User: How does a nanobody grip a site where helices display leucines, a proline and a tyrosine alongside charged and amide side chains? It has to cover the greasy surface without leaving polar groups stranded. The target is a bacterial class II aldolase/adducin N-terminal domain-containing protein.

Target sequence: MSLKNIDRKWIEDFIEISRRIPRRGLTFGGGGGNSLRIPNADRVLIKGWEVASEDLREQDIALVDLQGNALNEVKICLEGPLHLEVLKARKDIGAVIHAHPPYSTAFGNIRPSLTEGDLKNYPFLRQAVYSSYAEPGSDDLARFVSEPFRKDGVICVFMQDHGVTVVGPDIYTAYHRLDFLEGASKAFALTALLKETKTGRR

Starting nanobody: QVQLQESGGGLVQAGGSLRLSCAASGNPYSNVVMGWYRQAPGKEREFVAAITLDDIKVYADSVKGRFTISRDNAKNTVYLQMNSLKPEDTAVYYCASILSGYWGQGTQVTVSS

A model of the two together, with the target as the first chain:
């Protein structure tokens, strides 16, 4: 709709990643969304209000500045403020994905104690932190999630009883980090389970 | 916080069948790996079977081919179908949310010969 001055590359990438996330089982319950910052412009593409990511079309994309001022007629999604605060946390963040990946969400809720062996097997986890619960859509949630991203090197926040937020310099990097996080979380869970079957005890 | 409630235990003759159910409540985000353990009098608790959210199943060697674990994600419920029961299957059976460490209260299964 009002995206005619945005390079088609960004719109196509946004739509592809938005649909790919639920298709790959990297979210559940229809929640989540993505955002990306257009390079060299104060322009952010962000998922629109009450749109399922798997059904997202160009007309469902909100265009805003980093302050959240609407630049088209599409209302930002519920966690839109979270996305904007995370994008502002560091200049190297060009894209943000919030999702509900089952294994990573469980991992963040349980907060397992990690050995050095675990961190050698899953070095991605050295760049992840936990955040406290806050009400979905609240200013507290946006603050609790964005604050950890101010530290250089943080690429993932586990959101207590909610999901995860993952960042990248671009939307494909953020997507690949989400995919890797979910794969690592699943491998961790399956490794723990298989150890149970070998010992026969709990 | 997750609460687990087992049901379906009882007395059965050797060769018979029982179906255990485990209804989970509370935080569903912690229930991606669910399973069953059992404890006979004077013995250590032992693993029986487990199932992941995406239907990957594992079994203890002693129950393979006789027991089947399944889950109904819409009902947040896990089942253990126990066929060809033997007296050595006599135990209290516990449901567990394995990664989160929550346990049910247990249900008695007694297999008479």
């Amino acid at each position: 709709m009002s995206l005619k001055n945005i390079d088609r590359k960004w719109i196509e990438d946004f739509i592809e990643i938005s649909r790919r996330i639920p298709r790959r089982g990297l979210t559940f319950g229809g929640g989540g969304g993505n955002s990306l910052r257009i390079p060299n412009a104060d322009r952010v593409l962000i998922k629109g209000w009450e749109v399922a990511s798997e059904d997202l079309r160009e007309q469902d994309i909100a265009l805003v500045d980093l302050q959240g001022n609407a630049l088209n007629e599409v209302k930002i999604c519920l966690e839109g403020p979270l996305h904007l605060e995370v994008l502002k946390a560091r200049k190297d963040i060009g894209a943000v994905i919030h999702a509900h990946p089952p294994y990573s969400t469980a991992f963040g809720n349980i907060r397992p104690s990690l050995t050095e062996g675990d961190l050698k097997n899953y070095p991605f986890l050295r760049q992840a932190v936990y955040s406290s619960y806050a009400e979905p859509g609240s200013d507290d949630l946006a603050r609790f999630v964005s604050e950890p991203f101010r530290k250089d090197g943080v690429i993932c926040v586990f959101m207590q009883d909610h999901g995860v937020t993952v960042v990248g310099p671009d939307i494909y990097t953020a997507y690949h980090r989400l995919d890797f996080l979910e794969g690592a979380s699943k491998a961790f869970a399956l490794t723990a389970l298989l150890k149970e079957t070998k010992t026969g005890r709990r | 916080q997750v609460q687990l409630q087992e049901s379906g235990g009882g007395l059965v003759q050797a060769g018979g069948s029982l179906r255990l159910s485990c209804a989970a409540s509370g935080n569903p985000y912690s229930n991606v790996v669910m399973g069953w353990y059992r404890q006979a009098p004077g013995k250590e608790r032992e693993f029986v079977a487990a199932i992941t959210l995406d239907d990957i199943k594992v079994y203890a060697d002693s129950v393979k081919g006789r027991f089947t674990i399944s889950r109904d994600n819409a009902k947040n419920t896990v089942y253990l179908q126990m066929n060809s029961l033997k007296p050595e299957d006599t135990a209290v059976y516990y449901c567990a949310s394995i990664l989160s460490g929550y346990w049910g209260q247990g249900t008695q299964v007694t297999v008479s010969s």

Reply: Every structure and outcome here is computed, and none is measured. Numbering runs sequentially along each chain, without an antibody scheme. Each round is compared with the parent, the best design so far.

At the start, the binder's CDR1 loop lies against target Pro102, Tyr103 and Ala106 and reaches Asp161. CDR2 meets target Pro102 and Tyr103 too, along with a helical stretch from Lys186 to Thr197. CDR3 touches target Ile110 and Ala189, while the framework meets the target's C-terminal end.

User: What does alanine in place of Ser100, in CDR3, do?

Reply: It scores about level with the parent, which stays. Either side chain rests against target Ile110, so the serine hydroxyl seems to add little beside this hydrocarbon neighbour.

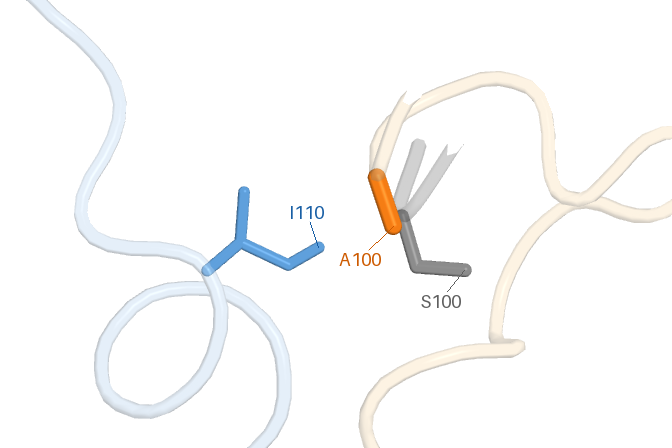
Alanine in place of Ser100 beside target Ile110, with the old side chain gray, the new one orange and the target blue. Each close-up shows one of several predicted models, with close polar atoms joined by dashes; some don't hold up in repeat predictions, and the text doesn't count them.

User: How about proline in place of Ser30, glutamate in place of Thr52 and threonine in place of Ile98?

Reply: The modelled interaction gets weaker, and the set is dropped. The original residues only graze the target: Ser30 in CDR1 at Ala106 and Asn109, Thr52 in CDR2 at Tyr103 and Leu190, and Ile98 in CDR3 at Leu193 and Arg202. The variant has no reliable placement. Proline may constrain its loop, or glutamate may bring charge too near a leucine, but neither is tested alone.

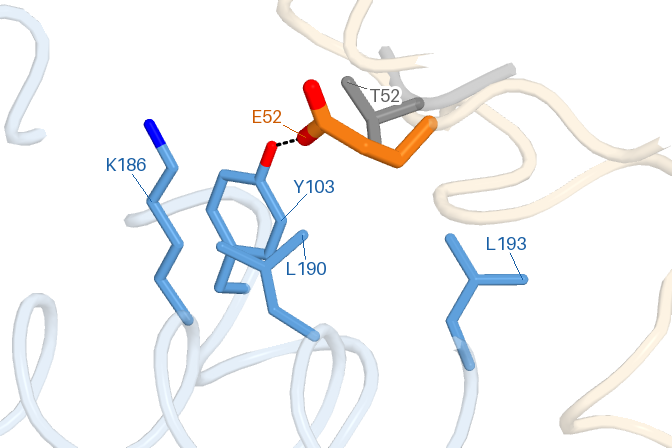
Glutamate in place of Thr52, with target Tyr103, Lys186, Leu190 and Leu193.

User: And serine in place of Val32 with asparagine in place of Asp54?

Reply: That pair scores far below the parent. Val32 in CDR1 nestles against target Pro102, Tyr103 and Ala106, while Asp54 in CDR2 hydrogen-bonds to target Tyr103 and forms a salt bridge with Lys186. The new contacts are uncertain, but serine offers less nonpolar surface and asparagine has no charge, so either could be costly.

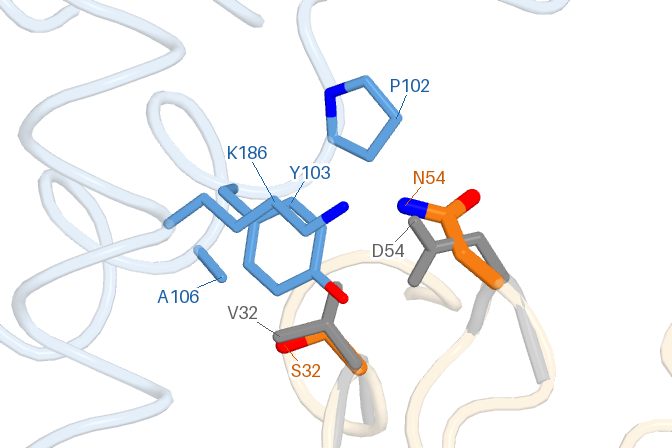
Serine in place of Val32 and asparagine in place of Asp54, laid onto the parent's pose by target Pro102, Tyr103, Ala106 and Lys186.

User: What happens with only glutamine in place of Asp54?

Reply: The modelled interface deteriorates sharply, and no trustworthy pose emerges. Glutamine can hydrogen-bond, but it is longer and neutral. This suggests that a short carboxylate is what suits target Tyr103 and Lys186 together.

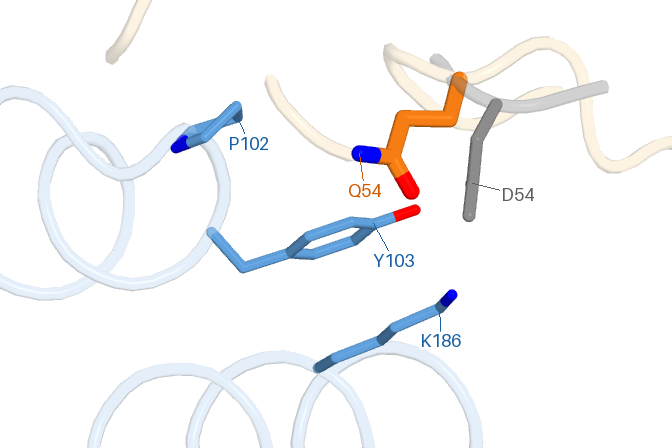
Glutamine in place of Asp54, with target Pro102, Tyr103 and Lys186.

User: What about aspartate in place of Tyr29, in CDR1?

Reply: It scores below the parent and is set aside. The tyrosine lies against target Phe28 and Thr105, whereas the aspartate variant cannot be placed with confidence. One possible reason is that a negative charge is unwelcome near target Asp161.

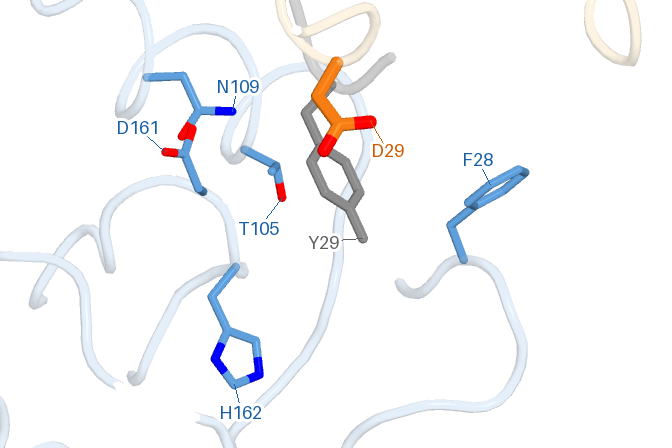
Aspartate in place of Tyr29, with target Phe28, Thr105, Asn109, Asp161 and His162.

User: How does a round with tyrosine in place of Ser30 and aspartate in place of Gly101 go?

Reply: The modelled interaction gets stronger, and this design becomes the parent. Where Ser30 only brushes the surface, Tyr30 leans on target Asn109 and hydrogen-bonds to Asp161. In CDR3, Gly101 has no stable partner, while Asp101 forms a salt bridge with target Arg202. Both substitutions add contacts, so the credit cannot be divided.

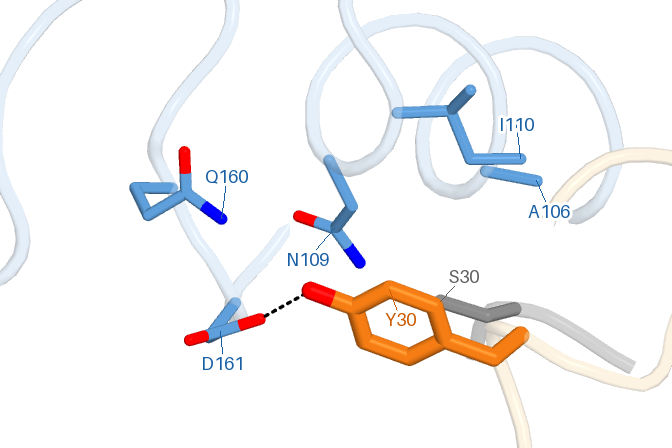
Tyrosine in place of Ser30, with target Ala106, Asn109, Ile110, Gln160 and Asp161.

User: What does phenylalanine in place of Val58, in CDR2, bring?

Reply: The modelled interaction is essentially unchanged, so the parent keeps valine. Valine touches target Leu193 and Thr197. The ring also reaches Leu190 and Leu194, and binder Pro28 picks up target Phe28. The contacts do not explain why this wider coverage earns nothing.

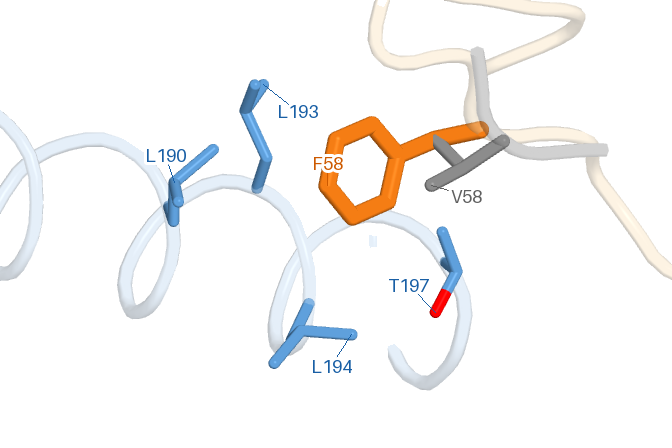
Phenylalanine in place of Val58, with target Leu190, Leu193, Leu194 and Thr197.

User: Suppose phenylalanine in place of Val58 comes with serine in place of Tyr29 and lysine in place of Leu99?

Reply: The modelled interface improves, and all three are carried forward. In the parent, Tyr29 contacts target Phe28, His100 and Thr105, with a hydrogen bond to His100. The smaller Ser29 bonds to target Asn109 instead. Phe58 again spreads across the target's leucines, and binder position 99 in CDR3 shifts from target Ala189 to Ile110, plausibly using lysine's hydrocarbon stem.

Elsewhere, binder Asn27 gains a hydrogen bond to the backbone of target Asp161, and binder Pro28 and Arg45 meet target Phe28 and Arg202, respectively. Target Arg202 loses its bonds to binder Asp101 and the Ile98 backbone, and binder Ser100 leaves target Ile110. With so much rearranged, the gain belongs to the combination.

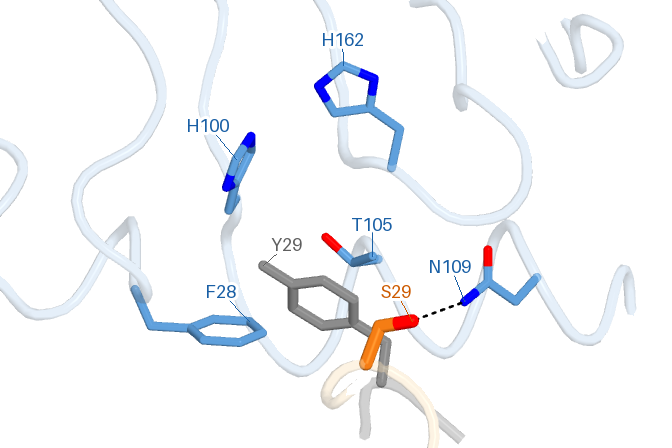
Serine in place of Tyr29, with target Phe28, His100, Thr105, Asn109 and His162.

User: What of phenylalanine in place of Thr52 and tryptophan in place of Phe58?

Reply: Together they score far below the parent. Binder Thr52 by now touches and hydrogen-bonds to target Tyr103, and Phe58 fits along the leucine-rich helix. With no dependable pose for the variant, crowding by the larger rings and loss of the threonine hydroxyl are only candidate explanations.

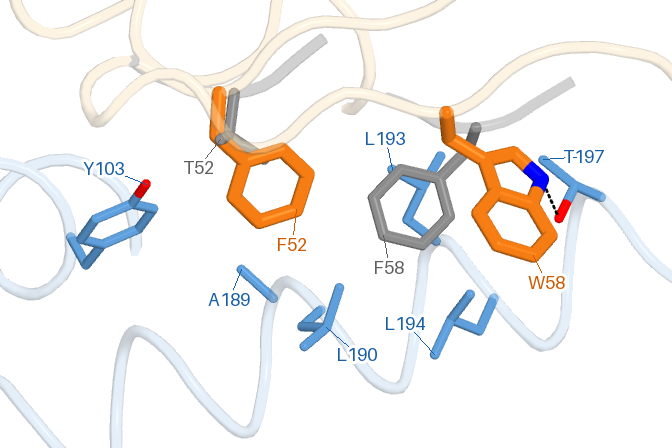
Phenylalanine in place of Thr52 and tryptophan in place of Phe58, with target Tyr103, Ala189, Leu190, Leu193, Leu194 and Thr197.

User: And isoleucine in place of Leu53, in CDR2?

Reply: This scores above the parent and replaces it. Leucine contacts target Pro102, while isoleucine contacts both Pro102 and Tyr103. The side chains are isomers, so the benefit probably comes from shape, with a branch nearer the backbone fitting these adjacent rings better.

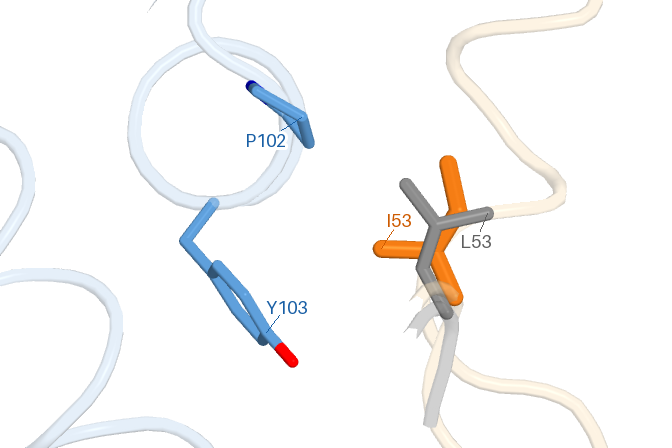
Isoleucine in place of Leu53, with target Pro102 and Tyr103.

User: How do arginine in place of Asn27 and leucine in place of Phe58 fare?

Reply: The modelled interaction gets much weaker, so neither is kept. In the parent, Asn27 links CDR1 to the backbone of target Asp161, and Phe58 spans target Leu190, Leu193, Leu194 and Thr197. Arginine may be too long for that bond and leucine too small for that patch, though the variant's position is unresolved.

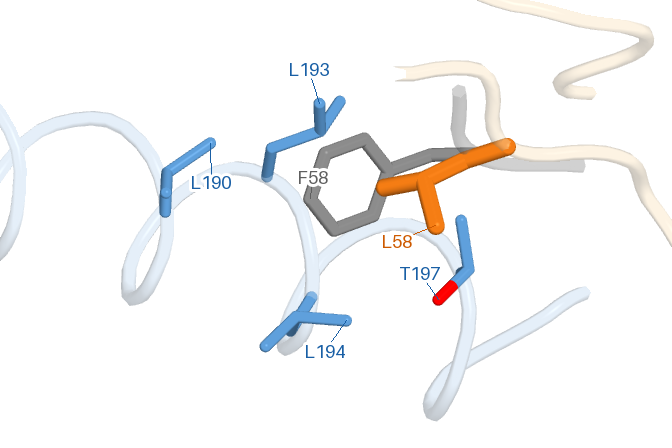
Leucine in place of Phe58, with target Leu190, Leu193, Leu194 and Thr197.

User: What follows from phenylalanine in place of Ile53 and serine in place of Phe58?

Reply: The modelled interface deteriorates greatly, leaving no convincing pose. A ring may not fit where Ile53 meets target Pro102 and Tyr103, and a small polar serine would probably leave the target's leucines uncovered. This round cannot separate those effects.

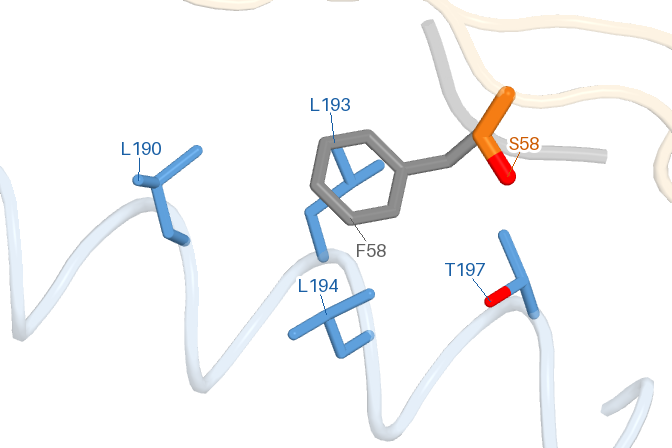
Serine in place of Phe58, with target Leu190, Leu193, Leu194 and Thr197.

User: What about glycine in place of Asp101, restoring the starting residue?

Reply: The reversion scores above the parent and is carried forward. Asp101 has already lost its salt bridge, and neither it nor glycine holds a lasting target contact. In the binder's framework, Tyr37 loses contact with target Arg202, and Phe47 loses a backbone hydrogen bond to target Gly200. These contacts do not account for the gain, though glycine might let CDR3 relax.

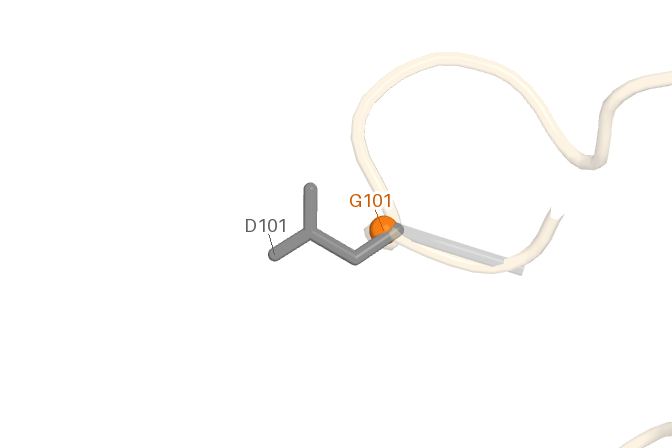
Glycine in place of Asp101, with no target residue near enough to be drawn.

User: Take lysine in place of Asp54, leucine in place of Phe58 and alanine in place of Ile98. What happens?

Reply: The variant scores far below the parent, and its placement is uncertain. Lysine would put positive charge beside target Lys186, where Asp54 supplies a complementary one. The other substitutions trim side chains that both lie on target Leu193. Repulsion fits the earlier results at binder position 54, but lost nonpolar contact may contribute too.

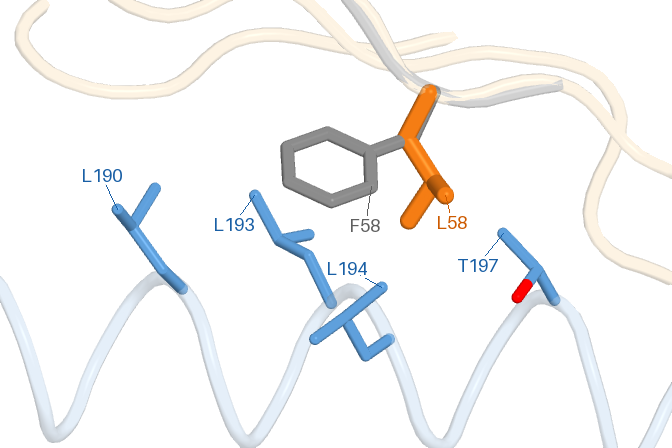
Leucine in place of Phe58, laid onto the parent's pose by target Leu190, Leu193, Leu194 and Thr197.

User: And phenylalanine in place of Tyr30, serine in place of Thr52 and phenylalanine in place of Tyr59?

Reply: A much weaker modelled interaction results, and the parent stands. Phe30 still leans on target Asn109 but lacks Tyr30's hydrogen bonds to target Gln160 and Asp161, and binder Asn27 also lets go of Asp161. In CDR2, Ser52 keeps the hydrogen bond to target Tyr103 but loses threonine's packing, while either ring at position 59 only skims target Thr197. The missing Tyr30 hydroxyl is a likely contributor, although it is not isolated.

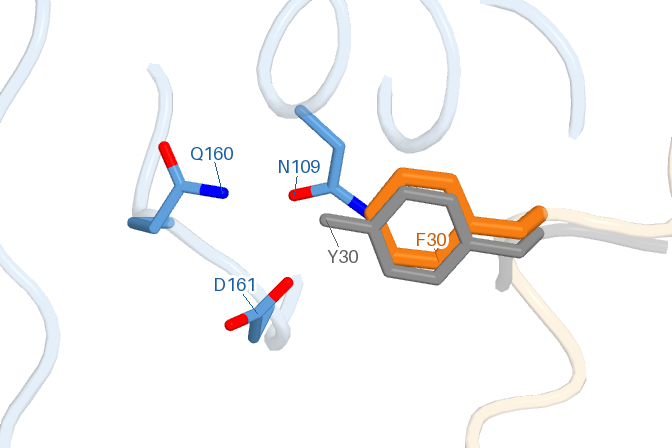
Phenylalanine in place of Tyr30, with target Asn109, Gln160 and Asp161.

User: What comes of arginine in place of Ser29, phenylalanine in place of Val32 and glycine in place of Asp54?

Reply: The modelled interface deteriorates severely, and the binder adopts a different pose. Ser29's bond to target Asn109 goes, and Arg29 finds no steady partner. Binder position 32 leaves target Pro102, Tyr103 and Ala106 for Gly153. Without Asp54's links to target Tyr103 and Lys186, Gly54 merely grazes Ala128, Val129 and Tyr130. Extra bulk in CDR1 and the lost carboxylate may together disfavor the original fit.

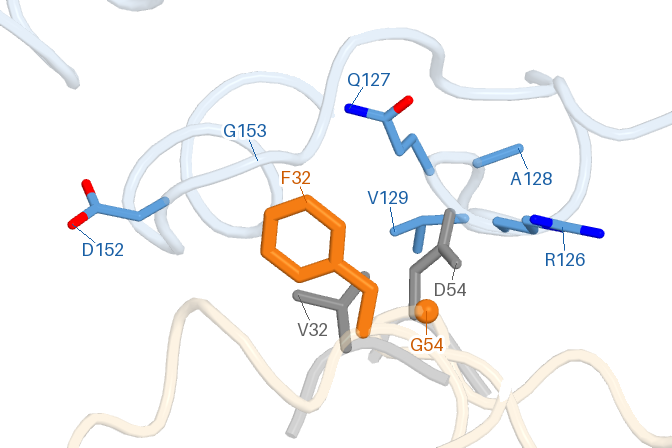
Phenylalanine in place of Val32 and glycine in place of Asp54, with the parent laid onto the new pose near target Arg126, Gln127, Ala128, Val129, Asp152 and Gly153.

User: Which design is best overall?

Reply: It is the parent obtained by restoring Gly101, which scores far above the start and has a confidently predicted interface. It carries serine in place of Tyr29, tyrosine in place of Ser30, isoleucine in place of Leu53, phenylalanine in place of Val58 and lysine in place of Leu99.

Final sequence: QVQLQESGGGLVQAGGSLRLSCAASGNPSYNVVMGWYRQAPGKEREFVAAITIDDIKFYADSVKGRFTISRDNAKNTVYLQMNSLKPEDTAVYYCASIKSGYWGQGTQVTVSS

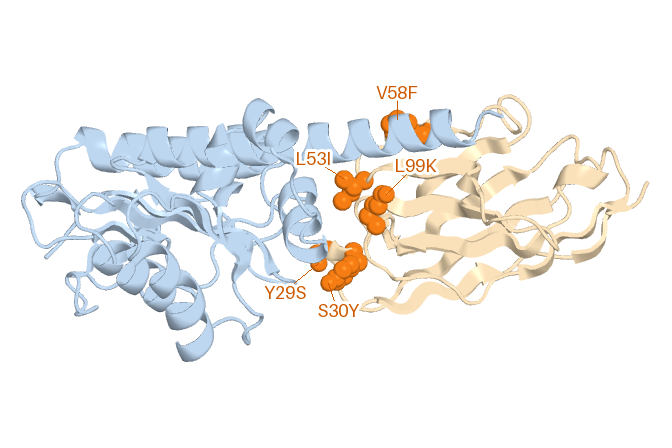
The whole final complex, with the target pale blue, the binder pale orange and side chains that differ from the start as orange spheres.

User: So what does this target want from a binder?

Reply: The predictions favor closely fitted nonpolar side chains bordered by specific polar partners. Around target Pro102 and Tyr103, they favor compact, branched residues at binder Val32, Thr52 and Ile53, with a short carboxylate, Asp54, reaching target Tyr103 and Lys186. Single substitutions support Ile53 and Asp54 most directly.

The target's leucine-rich helix is covered by binder Val33, Ala50, Ile56, Phe58 and Ile98, although Phe58 alone brings no clear gain. Framework Tyr37 and Phe47 meet target Glu196, as does Lys99, which forms a salt bridge there while touching target Ile110. Near target Asn109, Gln160 and Asp161, the favored design offers hydrogen-bonding groups from Asn27, Ser29 and Tyr30.

The predictions disfavor losing the binder's aspartate at 54 or adding one at 29. With less certainty, because the substitutions come in groups, they also disfavor bulky rings at 32, 52 and 53, removal of the Tyr30 hydroxyl, and tryptophan, leucine or serine in place of Phe58.